A binder at this site faces two kinds of chemistry side by side: loops carrying aspartates, which are costly to strip of water without a polar partner, and strands that mix greasy and polar side chains. The target is a bacterial protein, Hypervirulence associated protein TUDOR domain-containing protein, and the binder is a nanobody. All structures and binding effects here are model predictions, not experimental findings.

Target sequence: MKDFSTNTEVRWNWGEGHATGYIREKFTDRVVRDIDGTEVVRDADEENPAYLVEQDDGQEVLKSASELEKAET

Starting nanobody: QVQLVESGGGLVQAGGSLRLSCGASGTIFSFNRMGWYRQASGKQRELVASISRGGTTNYADSVKGRFTISRDNAKNTVYLQMNSLKPEDTAVYYCKANRYTDDKGDPYWGQGTQVTVSS

Predicted starting complex, target first:
């Protein structure tokens, strides 16, 4: 089970590259969030929580723990 | 299939101005936060400016007061007005746009446009 603390830098795959961001919030139940005017829904549970991740331009994304890896400390 | 296309790059003398544009081909949907990054030869890509759907801006310190980001939500287009250009602004400038659809929130990137500022 992956677990990330707040403000940990994480990465995830996008096509043949990757993206990065910082952990801001953890969810262990279904989450609904307004992200810059778009309502986003993500399923989550204790085995695969979801995280709100903030990219360096300020864009937030919801990602499951299974999609994420720690980037660097 | 969404493709971001940058335009407006080129060669300019120091102190000059350029205006970059970036729009999406193949769709009319709106983006969330849009922005510009740049990468100079041998350096890491860095954020230059970003703007939320509602118009909230963020700028790198090195460009504050010289660059202005704006967007036209109806045209799904983001602009970067670059004034008082310096040789250190020389880089490939990349457009970035974010979109949520079907619970995906991954970014879209353009191919880049070269900006060269001669001294």
């Amino acid at each position: 089970m992956k677990d990330f603390s707040t403000n940990t830098e994480v990465r995830w795959n996008w096509g043949e590259g990757h993206a990065t961001g910082y952990i801001r919030e953890k969810f262990t139940d279904r989450v609904v969030r307004d992200i810059d005017g778009t309502e986003v829904v993500r399923d989550a549970d204790e085995e695969n929580p979801a995280y709100l991740v903030e990219q360096d331009d300020g864009q937030e994304v919801l990602k499951s723990a299974s999609e994420l890896e720690k980037a660097e400390t | 299939q969404v493709q971001l296309v940058e335009s407006g790059g080129g060669l300019v003398q120091a102190g000059g101005s350029l205006r970059l544009s970036c729009g999406a081909s193949g769709t009319i949907f709106s983006f969330n936060r849009m922005g510009w990054y740049r990468q100079a030869s041998g350096k890491q890509r860095e954020l230059v400016a970003s703007i939320s759907r509602g118009g909230t801006t963020n700028y790198a310190d090195s460009v504050k007061g010289r660059f202005t980001i704006s967007r036209d939500n109806a045209k799904n287009t983001v602009y970067l007005q670059m004034n008082s250009l310096k040789p250190e602004d020389t880089a490939v400038y990349y457009c970035k746009a974010n979109r949520y659809t079907d619970d995906k929130g991954d970014p879209y990137w353009g191919q880049g446009t070269q900006v060269t500022v001669s001294s």

Numbering runs sequentially along each chain. Mutated positions always belong to the binder, and the residues they touch belong to the target. Each candidate is built from and compared with the best design so far.

Q: In CDR2, S50 and R53 hydrogen-bond to the target backbone at D57 and G37. In CDR3, Y100 lies against I35, T38, V40 and V61. What is the predicted binding outcome of S to H at position 50, R to H at 53 and Y to F at 100?

A: A reduction, with no reliable pose. The histidines may fail to reproduce the backbone bonds, but no single mutation can be blamed.

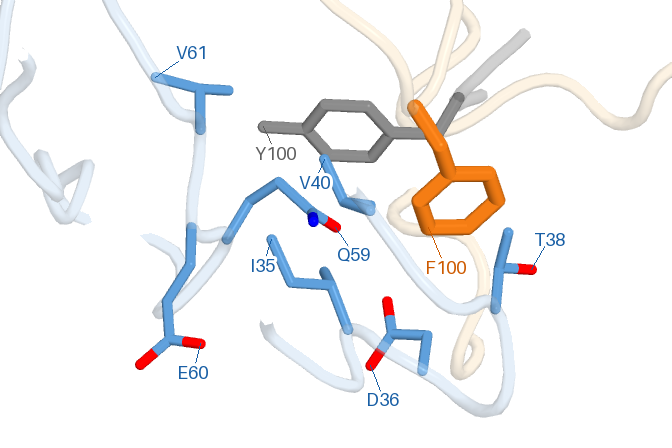
Y to F at position 100, with the old side chain gray, the new one orange and target residues, including I35, T38, V40 and V61, blue. In every panel, a dashed line is a polar contact in that particular model; the discussion ignores those that don't recur across predictions.

Q: In CDR3, D106 bonds to W12, rests on W14 and forms a salt bridge with K63, while P107 grazes W14 and Q55. Is D to N at position 106 with P to I at 107 predicted to be affinity-enhancing, affinity-reducing or neutral?

A: Affinity-enhancing, and both mutations are kept. N106 makes no lasting contact, I107 packs against W14, and binder N98 gains a hydrogen bond to D57. Nonpolar packing on the tryptophan may outweigh the lost salt bridge.

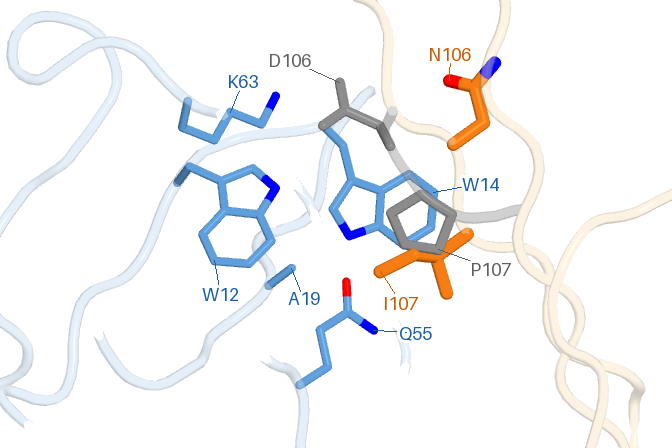
D to N at position 106 and P to I at 107, near target W12, W14 and K63.

Q: D102 brushes E39 and V40, D103 forms a salt bridge with R42, and I107 rests on W14. With D to A at position 102, D to E at 103 and I to P at 107, is the modelled binder stronger or weaker?

A: Weaker, and its placement is uncertain. Restoring proline may undo the recent packing gain, and the longer glutamate may meet R42 less well.

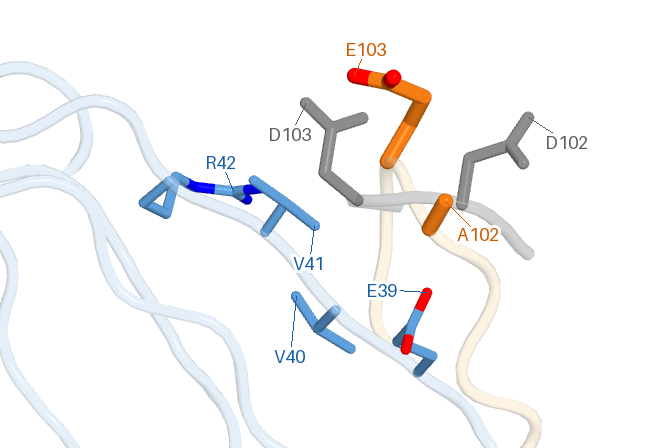
D to A at position 102 and D to E at 103, near target E39, V40, V41 and R42.

Q: S50 bonds to the D57 backbone, S52 skims D36, and Y100 covers I35, V40 and V61. Do S to F at position 50, S to D at 52 and Y to D at 100 affect predicted binding at all?

A: Yes, they weaken it greatly, leaving no dependable pose. A carboxylate on the greasy patch is a likely cost, as is a bulky ring beside D57.

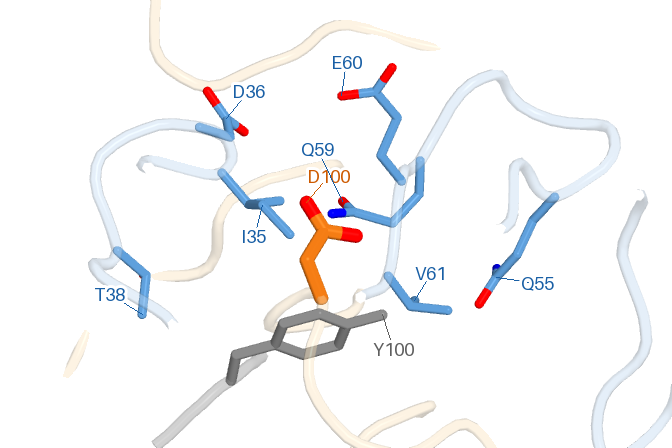
Y to D at position 100, overlaid on the earlier pose near target I35, T38 and V61.

Q: Y100 and I107 lie on the I35 patch and W14, respectively. What outcome is computed for Y to E at position 100 with I to F at 107?

A: A large reduction, with no settled pose. A second acid at 100 suggests that this patch rejects charge, though the phenylalanine may contribute.

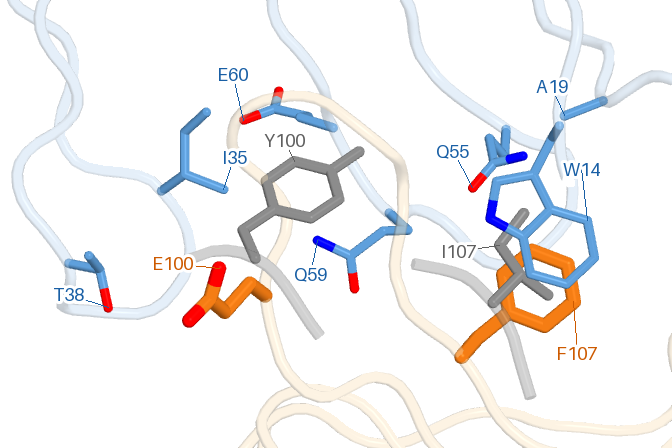
Y to E at position 100 and I to F at 107, near target W14, A19 and I35.

Q: S52 has only a light touch on D36, as does D102 on E39 and V40, while Y100 sits on I35, V40 and V61. How would you classify the predicted affinity effect of S to D at position 52, Y to L at 100 and D to A at 102?

A: Strongly affinity-enhancing, and all three are carried forward. L100 nestles against I35, T38, V40 and Q59, and A102 forms a backbone-to-backbone hydrogen bond with V41. Leucine plausibly fits the patch well, and alanine removes an acid near E39. D52 presses on D36 despite their like charges, so it may be merely tolerated. D52 and A102 each appeared in a losing candidate, which shows how little a group's result says about one member.

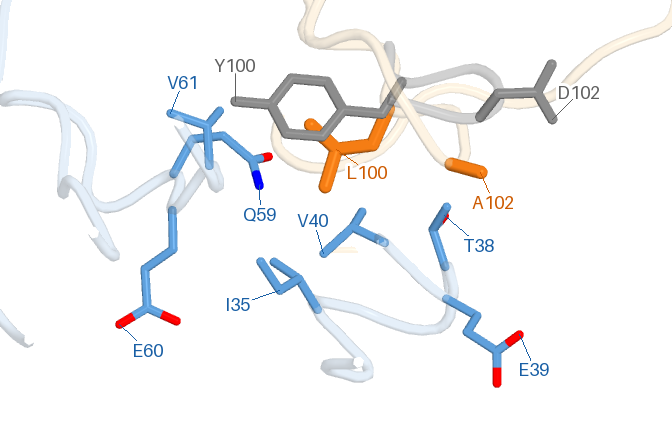
Y to L at position 100 and D to A at 102, near target I35, T38, E39 and V40.

Q: In CDR1, R33 lies along D57, G58 and Q59, while D52 and R53 both touch D36. Do R to N at position 33, D to A at 52 and R to K at 53 give a stronger or weaker predicted binder?

A: Much weaker, with no trustworthy pose. Asparagine lacks arginine's reach and charge, both of which probably suit the acidic loops.

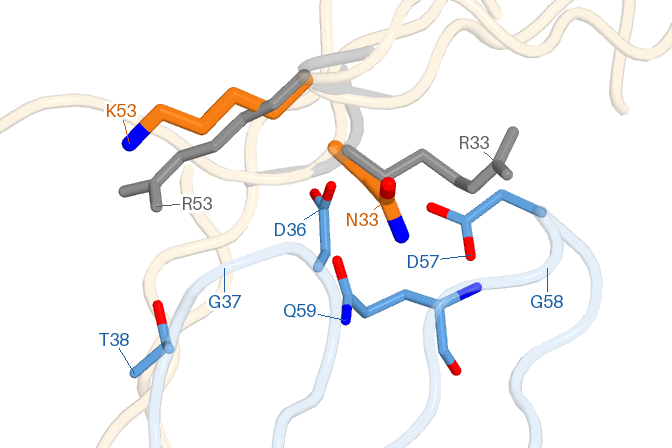
R to N at position 33 and R to K at 53, overlaid on the earlier pose near target D36 and D57.

Q: R33 also bonds through its backbone to D36 and Q59, and D52 and G54 sit by D36, the glycine only just in contact. Do R to N at position 33, D to S at 52 and G to I at 54 change modelled binding?

A: Yes, they weaken it sharply, and the pose is unresolved. Losing R33 is again a suspect, and isoleucine may strain a loop shaped by glycine.

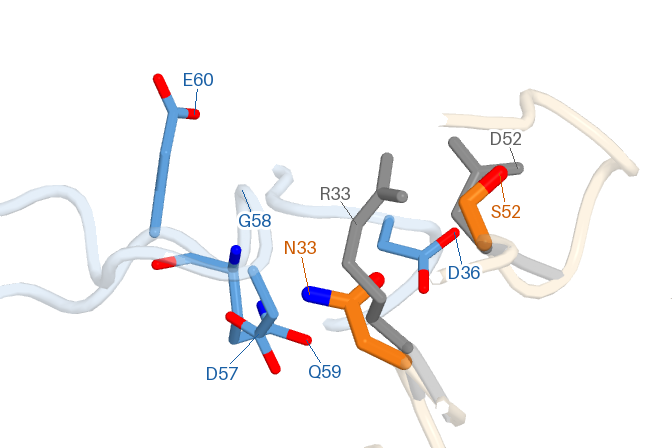
R to N at position 33 and D to S at 52, overlaid on the earlier pose near target D36, D57 and Q59.

Q: R53 bonds to and leans on D36, and L100 covers the I35 patch. What is the expected outcome of R to Y at position 53 with L to S at 100?

A: A large reduction, without a credible pose. Serine is probably too small and polar for the patch, and tyrosine removes a positive charge beside D36.

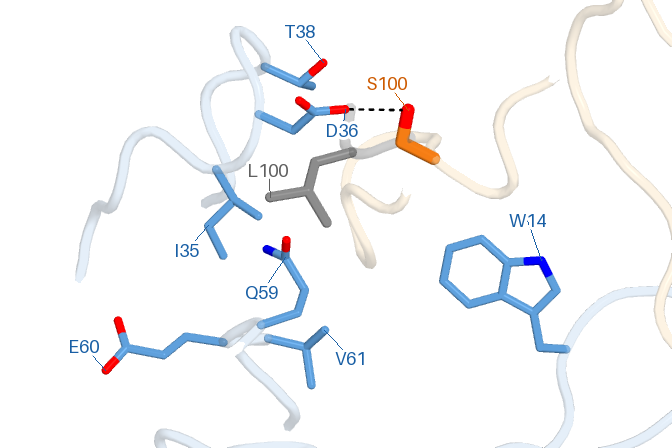
L to S at position 100, near target I35, T38 and Q59.

Q: S50 and N58 both hydrogen-bond to the D57 backbone. Is S to G at position 50 with N to G at 58 predicted to enhance affinity, reduce it or be neutral?

A: It is strongly affinity-reducing, and no firm pose emerges. Glycines offer no side chains for those bonds and may loosen the binder's strands.

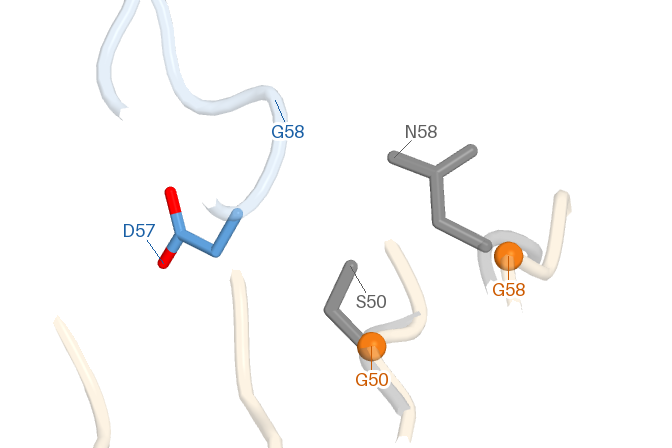
S to G at position 50 and N to G at 58, overlaid on the earlier pose near target D57 and G58.

Q: R33 lies along the D57 loop and R53 against D36. Is the variant with R to Q at both positions 33 and 53 computed to bind more strongly or more weakly?

A: Far more weakly, with uncertain placement. Glutamine can still hydrogen-bond, so charge or reach probably matters at one or both positions.

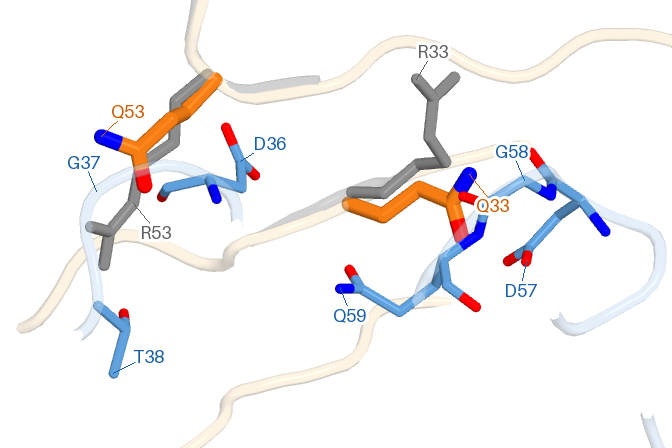
R to Q at positions 33 and 53, overlaid on the earlier pose near target D36 and D57.

Q: N32 bonds to T38 and the D36 backbone, while T101 skirts T38, E39 and V40. Do N to L at position 32 and T to A at 101 do anything to predicted binding?

A: Yes, they weaken it considerably, and the model finds no convincing pose. Leucine cannot replace the amide's hydrogen bonds, which seems the likelier cost.

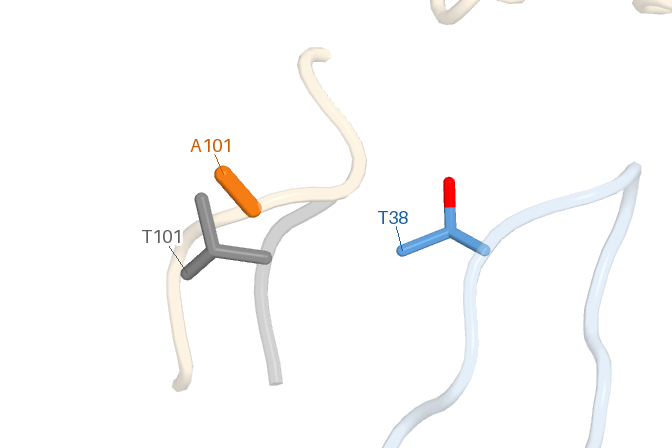
T to A at position 101, overlaid on the earlier pose beside target T38.

Q: D52 and R53 touch D36, while N98 bonds to Q55 and D57 and rests on Q59. What is the modelled outcome of D to Y at position 52, R to S at 53 and N to S at 98?

A: A large reduction, with no clear pose. The serines may fall short of their partners, and tyrosine may crowd D36.

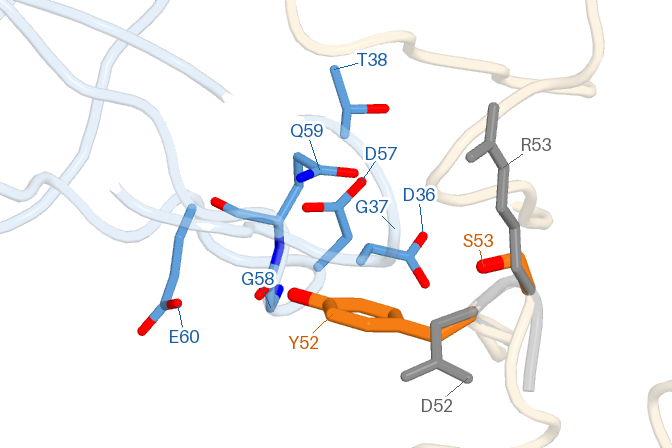
D to Y at position 52 and R to S at 53, overlaid on the earlier pose near target D36, G37 and T38.

Q: K96 bonds to Q55 and forms a salt bridge with D57, and I107 rests on W14. How would you classify the predicted affinity effect of K to D at position 96 with I to V at 107?

A: Strongly affinity-reducing, with the pose in doubt. Reversing the charge likely turns attraction to D57 into repulsion, and valine offers W14 less surface.

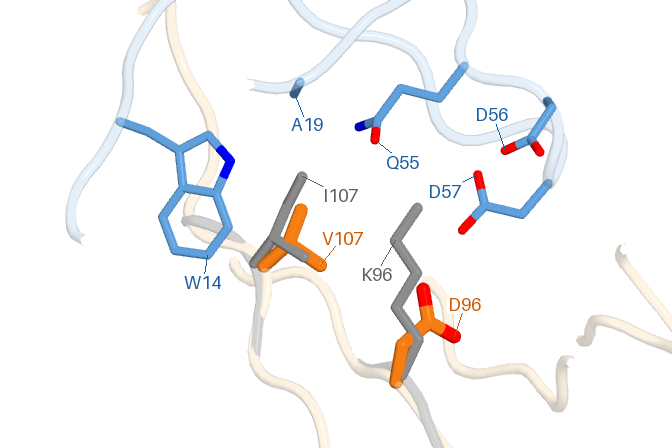
K to D at position 96 and I to V at 107, overlaid on the earlier pose near target W14, Q55 and D57.

Q: N32 bonds to D36 and T38, N98 bonds to Q55 and D57, and T101 passes close to E39. Do N to Q at position 32, N to Y at 98 and T to E at 101 make a stronger or weaker predicted binder?

A: Much weaker, and no pose is dependable. Larger side chains may spoil the asparagines' bonding geometry, and glutamate adds an acid near E39.

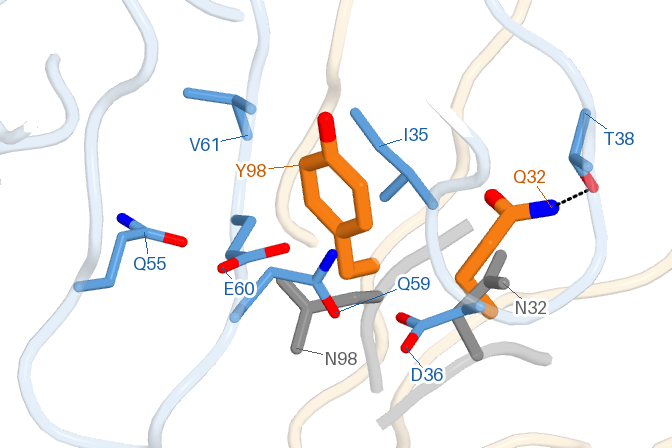
N to Q at position 32 and N to Y at 98, near target D36, T38, Q55 and Q59.

Q: A102 pairs its backbone with V41, and I107 lies against W14. Do A to I at position 102 and I to P at 107 affect computed binding?

A: Yes, they weaken it greatly. I102 makes no steady contact, and the binder loses the bonds from D103 to R42 and from N98 to D57. Yet P107 packs on W14 and A19, and new hydrogen bonds reach W12, W14, T38 and Q55. The contacts alone do not explain so large a drop, though the lost backbone bonds to V41 and R42 may matter most.

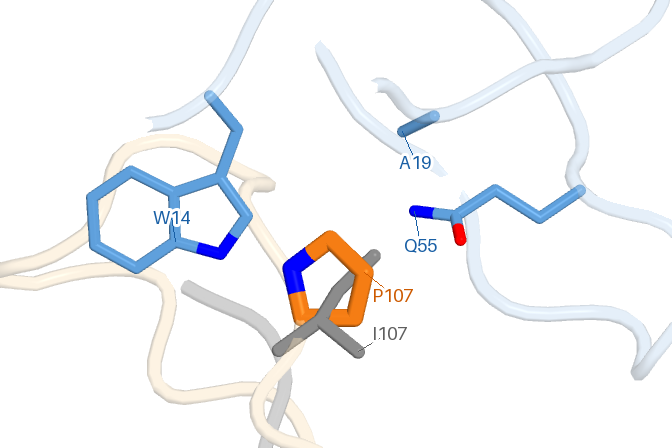
I to P at position 107, near target W14, A19 and Q55.

Q: S50 bonds to D57, while the backbones of A102 and D103 bond to V41 and R42. What outcome is predicted for S to N at position 50, A to I at 102 and D to E at 103?

A: A large reduction, with no reliable placement. Isoleucine may again disturb the backbone pairing, and asparagine may be too big at 50.

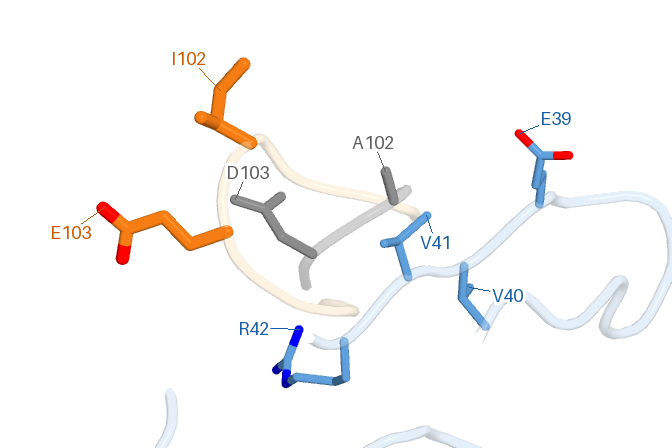
A to I at position 102 and D to E at 103, overlaid on the earlier pose near target V40, V41 and R42.

Q: D52 presses on D36, D103 bonds to R42, and Y108 grazes W14. Are D to E at position 52, D to Y at 103 and Y to R at 108 together predicted to be affinity-enhancing, affinity-reducing or neutral?

A: Strongly affinity-reducing, with no well-defined pose. Glutamate may push its charge closer to D36, and tyrosine removes an acid near R42.

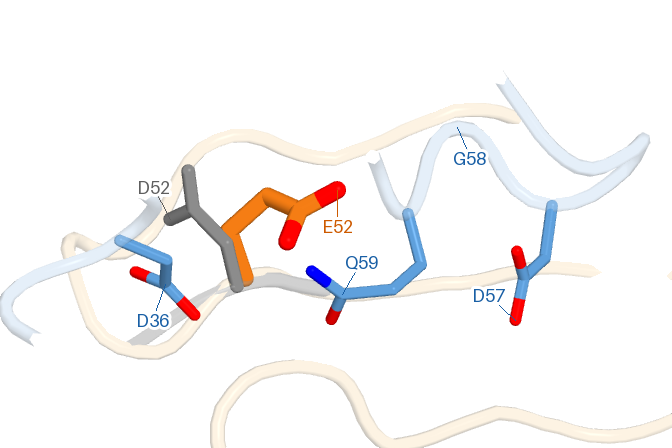
D to E at position 52, overlaid on the earlier pose near target D36 and D57.

The best design overall comes from the sixth candidate and carries D52, L100, A102, N106 and I107. It is predicted to bind far better than the start, with moderate confidence in the modelled interface.

Final nanobody: QVQLVESGGGLVQAGGSLRLSCGASGTIFSFNRMGWYRQASGKQRELVASIDRGGTTNYADSVKGRFTISRDNAKNTVYLQMNSLKPEDTAVYYCKANRLTADKGNIYWGQGTQVTVSS

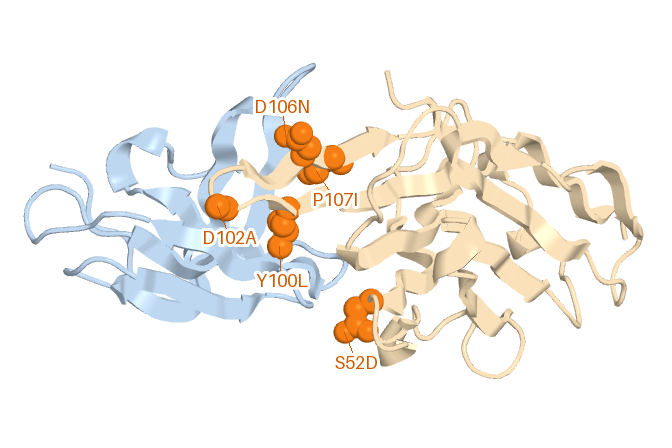
The final complex, with the target pale blue, the binder pale orange and side chains that differ from the start as orange spheres.

Every candidate combines mutations, so preferences at single positions remain inferences. Facing the target's acidic loops, the predictions favor positive binder side chains: R33 along D57 to Q59, R53 at D36 and K96 paired with D57. Compact hydrogen-bonding residues support them at binder positions 32, 50, 58 and 98, while framework Y37 and L47, never varied, rest on target D56 and D57.

On the strands, the predictions favor leucine at binder position 100 against target I35 and V40, and isoleucine at 107 against W14. A small residue at 102, followed by D103, appears to suit backbone bonding to target V41 and R42. They disfavor acids or serine at 100, an acid at 96, bulk at 50 or 102, proline at 107 and loss of either arginine.